# Fitting a nanobody to the strands and helix of a glutaredoxin

This site on a glutaredoxin family protein from Gammaproteobacteria poses a mixed chemical problem. Exposed strand backbone offers hydrogen bonds that demand precise geometry, a neighbouring helix presents hydrophobic side chains, and charges of both signs border the two. All structures and binding effects here are inferred by computation, not observed in experiments.

Target sequence: MTRRVAKLYVTDDCSLCDIALDMLIRSKVMSGVVLTTVDVALDDDLFTTYGDLIPVLAYAGNTMNWPFTMTDIESFIAQSEKRS

Starting nanobody: EVQLVESGGGLVQPGGSLRLSCTASGMIRSIDAMGWYRQAPGNQRELAATIFTLDMKAYADSVKGRFTISRDKNTVYLQMNSLKPEDTAVYYCHLVQVISTPWADEYWGQGTQVTVSS

Modelled complex:
Amino acid sequence: MTRRVAKLYVTDDCSLCDIALDMLIRSKVMSGVVLTTVDVALDDDLFTTYGDLIPVLAYAGNTMNWPFTMTDIESFIAQSEKRS
Amino acid sequence: EVQLVESGGGLVQPGGSLRLSCTASGMIRSIDAMGWYRQAPGNQRELAATIFTLDMKAYADSVKGRFTISRDKNTVYLQMNSLKPEDTAVYYCHLVQVISTPWADEYWGQGTQVTVSS
Repeated sequence: MTRRVAKLYVTDDCSLCDIALDMLIRSKVMSGVVLTTVDVALDDDLFTTYGDLIPVLAYAGNTMNWPFTMTDIESFIAQSEKRS
Repeated sequence: EVQLVESGGGLVQPGGSLRLSCTASGMIRSIDAMGWYRQAPGNQRELAATIFTLDMKAYADSVKGRFTISRDKNTVYLQMNSLKPEDTAVYYCHLVQVISTPWADEYWGQGTQVTVSS
């Protein structure tokens, strides 16, 4: 079944990325979304764009940089659903 | 098409252990997430454990410290220790394959029953 995906941009050995992932898994709004992670080190354009900003949450053509709270995640998903 | 084949469920006493496995086969271009959801009678399907890229792992709070997810190529394993009656559920293998942003395909296994009863 084809679904819209949320991506968490990450790197290896990133403790903030682990914290962000745990927050996303606990978020009720994320239960309706397919979540993946993307290693920015595998793509020069991604590394240039996001390497100093990680972890970055991307959904529906929008991004949200760390730091973010559980409330920020909820607002981000809701606003991205309206704009798309 | 991608197929998911599960095994390892069964009946166990509280405090016991089980190990689930799931192998993905078919037209696999990538494995962007793979793991396990569970559904108890009368409840919604919920995440138990998922493994992502870079071997990043996520667990439901209810299973942290007791369940361990691991992956070897196209096979994911769930080691379930210190099982409780509350862990009784059908466990479904789940796989996500990103097609092109923002779209992904998700696949589900047939489910394997885990029953924890005294």

Numbering is sequential along each chain, with no antibody scheme. In the starting model, the binder's CDR2 covers target L21, I25 and L35 to T37, while CDR3 runs along the target's N-terminal segment. Every edit is in the binder, and each mutant is built from and compared with the current lead.

## A104K

A104K brings a large predicted loss. Binder A104 pairs its backbone with target R3 and rests its methyl group against target V5. The mutant cannot be placed reliably, so its contacts are unknown, but a long, charged lysine probably does not fit this snug spot.

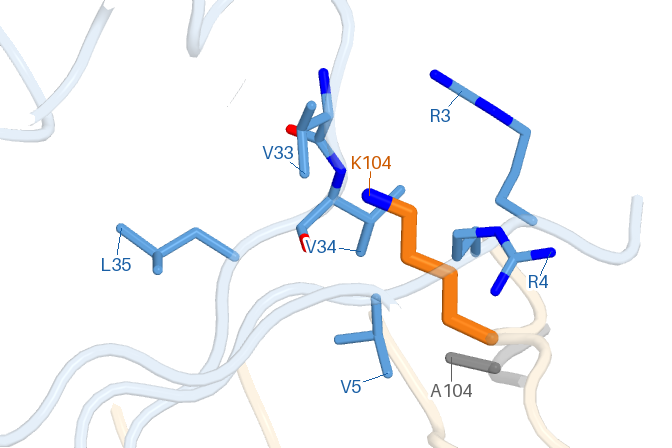
A104K is overlaid on the earlier pose near target R3, V5 and V34, with the old side chain gray, the new one orange and target residues blue. Dashes in these pictures mark polar contacts in a single prediction; the text counts only contacts that most of the models share.

## F52Y and W103Q

Together, F52Y and W103Q are expected to enhance affinity, and both enter the current lead. Tyrosine keeps phenylalanine's contacts with target L21 and L35 to T37 while adding a hydroxyl. Glutamine only grazes target T2 to R4, where tryptophan packed. Binder A104 and E106 gain contact with target V34, while binder T101 loses its hydrogen bond to target K7. These contacts do not clearly explain the gain, and neither edit can take sole credit.

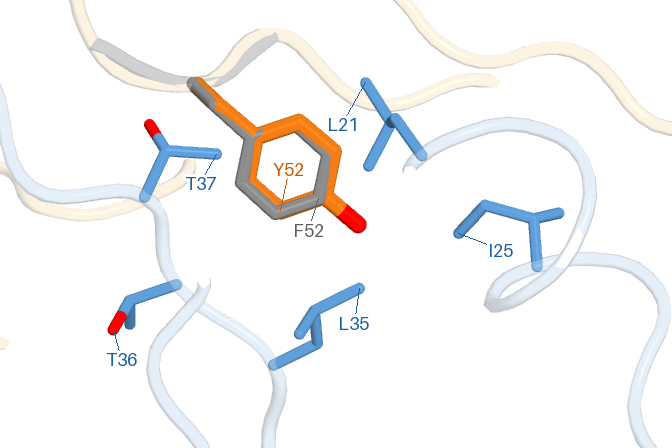
F52Y is shown with target L21, I25 and L35 to T37.

## L54H and A58V

The L54H and A58V mutant ranks far worse. In the current lead, L54 lies against target T11, D12 and D39, and A58 against target L21 and I25. No dependable model of the mutant complex emerges. Histidine may fit poorly, or branched valine may crowd the helix.

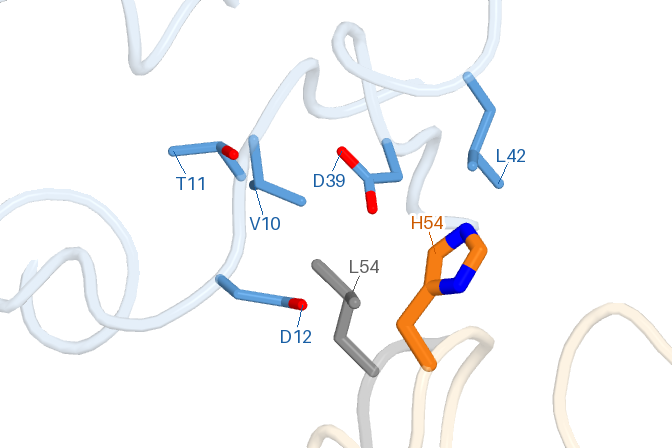
L54H is shown near target T11, D12 and D39.

## P102D

Predicted affinity is higher with P102D, which is carried forward. The backbone hydrogen bond to target V5 persists. Binder S100 and T101 gain backbone hydrogen bonds to target K7, and binder E106 settles against target R3, although the recently gained V34 contacts go. Removing proline's ring may let the loop relax, and a negative charge plausibly suits this basic stretch.

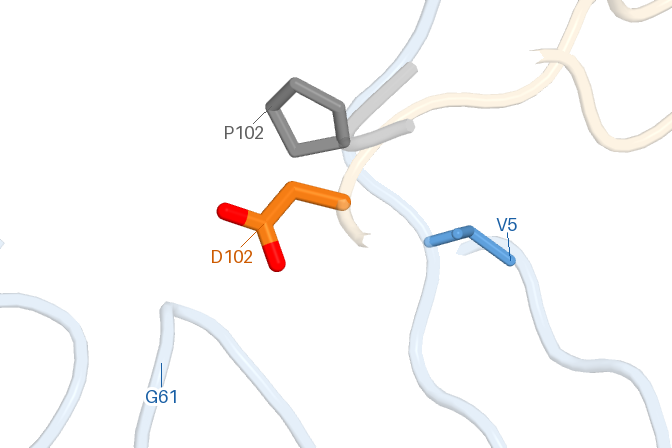
P102D is shown with target V5 and G61.

## T53S, A104N and D105E

Combining T53S, A104N and D105E is expected to reduce affinity sharply. Serine keeps the hydrogen bonds to target T37 but, lacking threonine's methyl, loses the packing. Asparagine still bonds to the backbone of target R3, but without alanine's backbone pairing or contact with target V5. Glutamate drops aspartate's hydrogen bond to target T2. Binder D102 also unpairs from V5, suggesting that the loop slips.

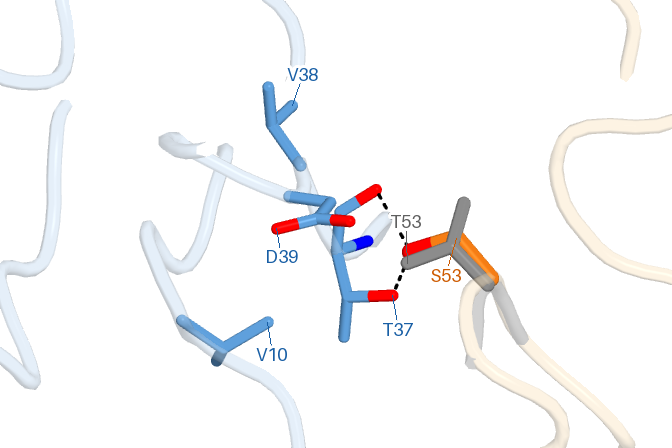
T53S is shown beside target V10 and T37 to D39.

## I99V

I99V leaves predicted affinity essentially unchanged and is not kept. Isoleucine only brushes target T2, and the shorter valine has no lasting contact, so there seems little to lose.

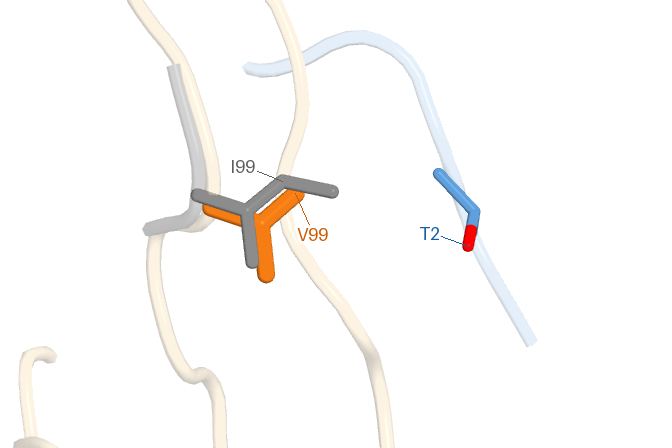
I99V is shown with target T2.

## E106N

E106N gives a predicted loss. Glutamate lies along target R3, forms a salt bridge with it, and pairs its backbone with target M1. The shorter, neutral asparagine does none of this. Binder S100 and D102 also lose their backbone hydrogen bonds, and new packing by binder I99 and Q103 does not compensate. E106 appears to hold the loop in register.

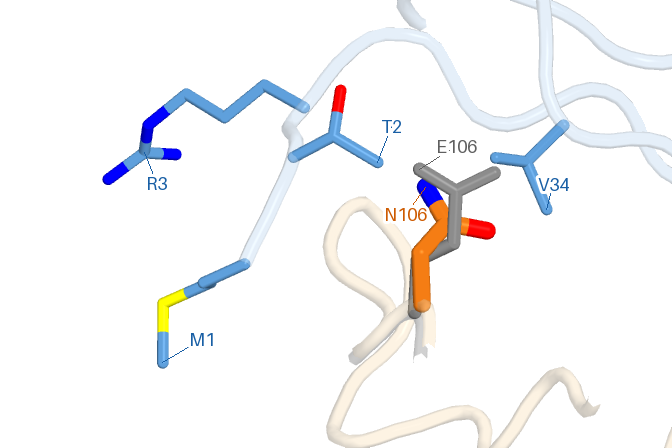
E106N is shown with target M1, T2, R3 and V34.

## D32G

With D32G, predicted affinity is lower. Both residues make the same backbone hydrogen bond to target T36, so the contacts do not explain the result. Glycine may make CDR1 too flexible.

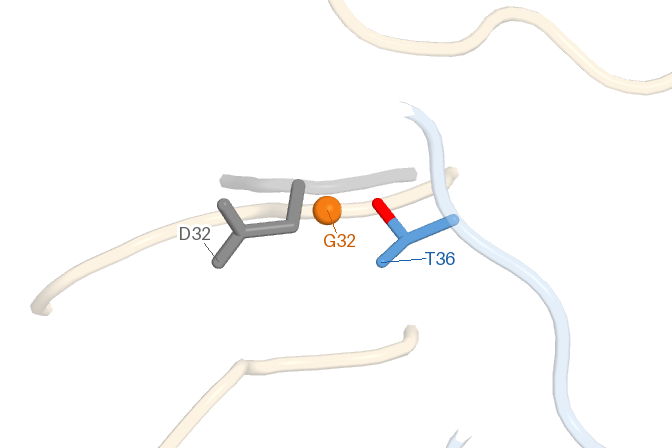
D32G is shown beside target T36.

## D32L, A33L and E106D

The mutant carrying D32L, A33L and E106D ranks far worse. Binder L32 adds packing on target V5 and T36, L33 makes only glancing contact, and D106 retains the salt bridge to target R3 but no longer packs against it. Both backbone hydrogen bonds to target K7 disappear, as does binder A104's contact with V5. Extra CDR1 bulk or the shorter acid could be displacing CDR3.

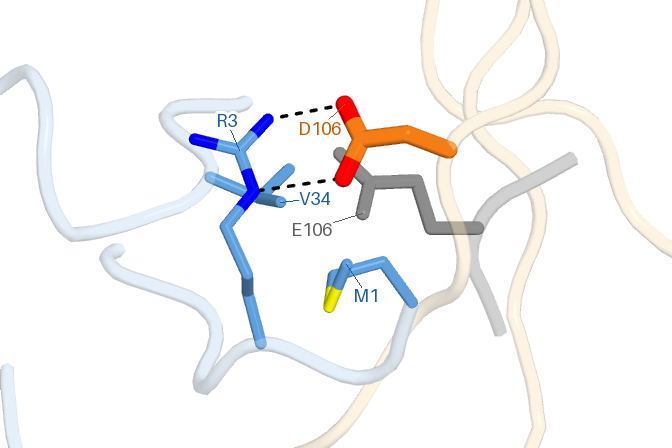
E106D is shown with target M1, R3 and V34.

## T101E and Q103W

T101E with Q103W ranks about level, so the current lead stays. Position 101 bonds to target K7 through its backbone, and glutamate adds no salt bridge. Tryptophan extends packing from target T2 to R3 and R4. That broader contact brings no net benefit here, though the edits could offset each other.

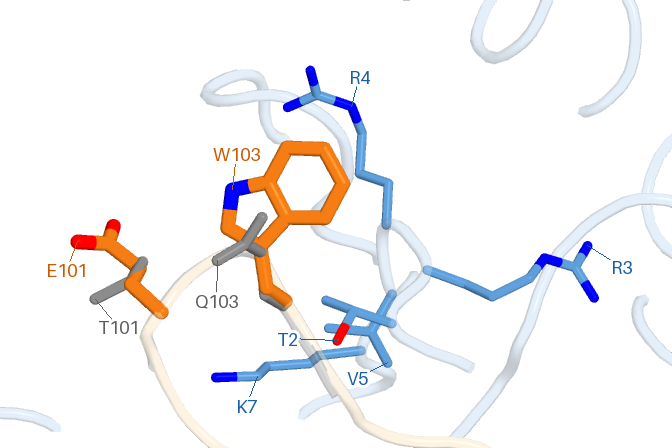
T101E and Q103W are shown along target T2 to V5 and K7.

## Y52R

Y52R alone causes a large predicted loss. Arginine touches the same target residues as tyrosine and adds a hydrogen bond to the backbone of target L35, while binder S100 loses its bond to target K7. Partly burying a charge beside target L21 probably costs more than the new bond repays.

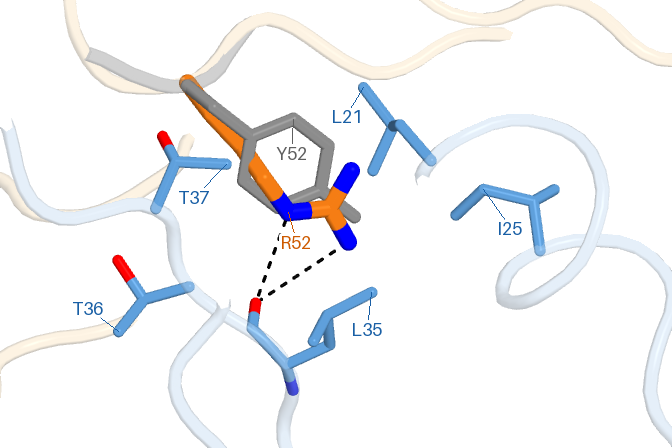
Y52R is shown with target L21, I25 and L35 to T37.

## D102W, Q103L and E106N

D102W, Q103L and E106N together are expected to reduce affinity. Tryptophan reaches target A60 and G61 but gives up the backbone pairing with target V5. Leucine lies against target M1 to R3, and asparagine again forfeits the salt bridge. Since E106N is unfavorable alone, the hydrophobic edits may not be harmful, but they do not rescue it.

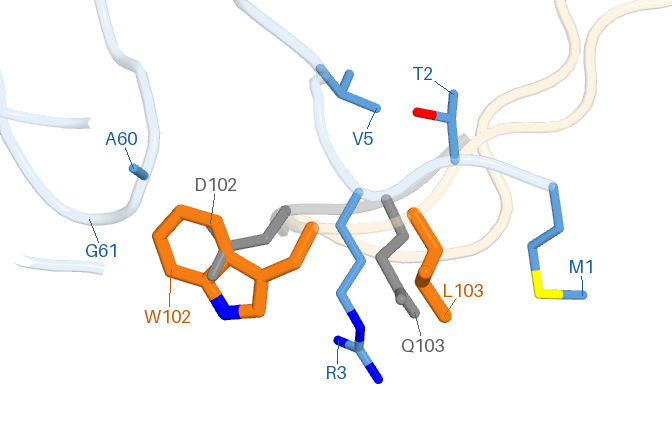
D102W and Q103L are shown near target M1 to R3, V5, A60 and G61.

## A58G, V98I and I99L

A58G, V98I and I99L yield a predicted gain, and all three join the current lead. Glycine largely withdraws from target L21 and I25, while binder Y52 gains contact with I25 and binder D61 with target R26, perhaps because the helix can sit closer. Isoleucine at 98 keeps its contact with target K7 and also reaches target T36. Position 99 still only skims target T2. The individual contributions cannot be separated.

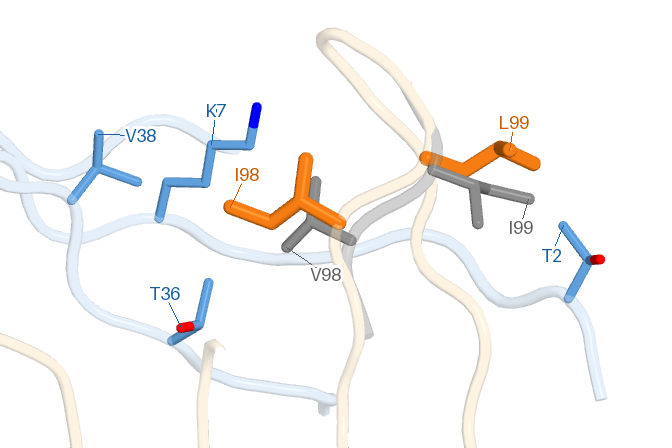
V98I and I99L are shown with target T2, K7, T36 and V38.

## I98Q, S100D and D105W

Predicted affinity is lower with I98Q, S100D and D105W. Polar glutamine loosens the packing on target K7 and T36. Aspartate loses serine's backbone bond to K7 and forms no salt bridge despite its complementary charge. Tryptophan trades a hydrogen bond to target T2 for packing on target M1 and T2. Any of these could contribute.

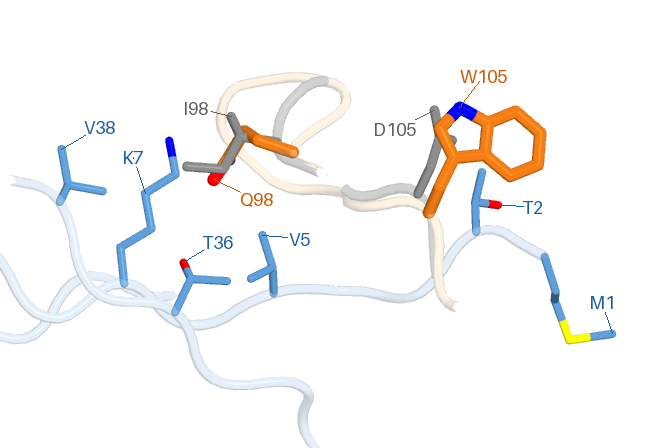
I98Q and D105W are shown with target M1, T2, K7 and T36.

## T101V

T101V makes no appreciable predicted difference and is not adopted. Valine resembles threonine in shape and preserves the backbone bond to target K7, so the hydroxyl seems dispensable.

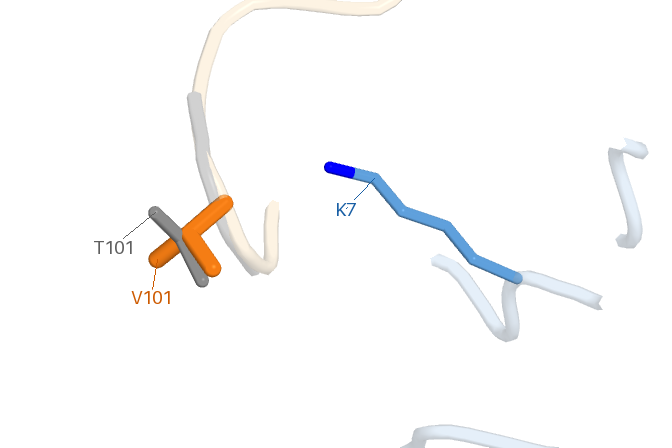
T101V is shown beside target K7.

## D32W and A33L

D32W with A33L ranks far worse. Binder L33 now meets target T36, but W32 loses the backbone bond to it and finds no stable partner. Binder I98 and S100 lose their hold on target K7, and binder L47 leaves target I25, suggesting that bulk shifts the wider interface. Both mutants with an enlarged residue 32 contain A33L, so the responsible position is uncertain.

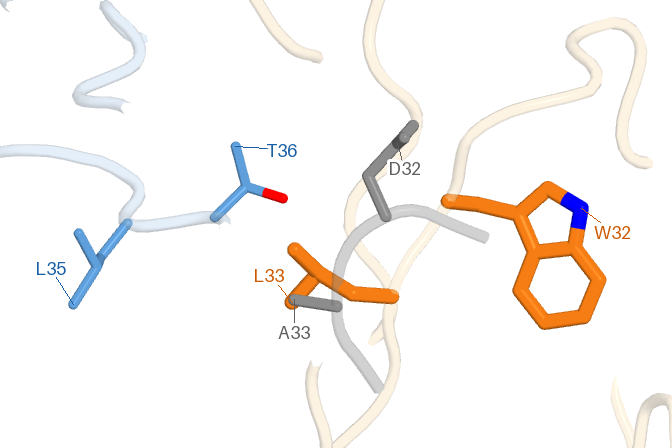
D32W and A33L are shown near target L35 and T36, with the old binder overlaid on the new pose.

## The resulting design

The best design carries F52Y, A58G, V98I, I99L, P102D and W103Q. It ranks far better than the start, and its interface is modelled with confidence.

Final nanobody: EVQLVESGGGLVQPGGSLRLSCTASGMIRSIDAMGWYRQAPGNQRELAATIYTLDMKGYADSVKGRFTISRDKNTVYLQMNSLKPEDTAVYYCHLVQILSTDQADEYWGQGTQVTVSS

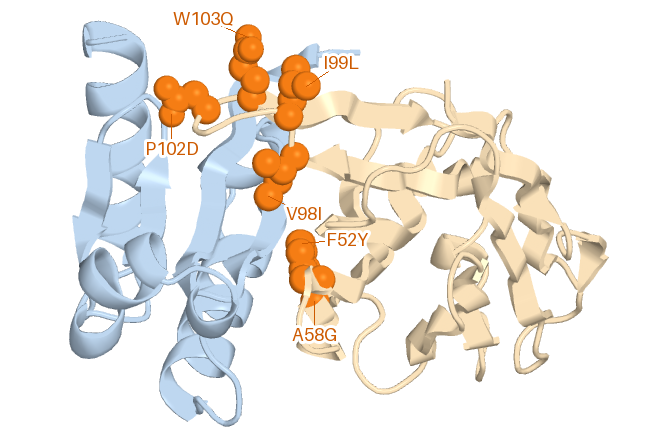
The final complex shows the target in pale blue, the binder in pale orange and the changed side chains as orange spheres.

## What this target wants

The predictions favor a CDR3 whose backbone bonds to target M1, R3, V5 and K7. On the binder, that goes with a small alanine at 104, aspartate over proline at 102, and glutamate at 106 to reach target R3. Hydrophobic I98 spans target K7 and T36, while binder positions 99 and 101 tolerate conservative changes.

Against the helix and adjoining strand, the predictions favor a neutral aromatic at binder 52 and a small residue at 58, although the evidence for 58 comes from combined edits. Binder T53, L54 and M56 supply further packing, and binder D61 and K64, never varied, form salt bridges with target R26 and D22 respectively.

The models argue against positive charge at binder 52 or 104, glycine at 32, combined bulk at 32 and 33, and extra side-chain contact that comes at the expense of CDR3's backbone hydrogen bonds.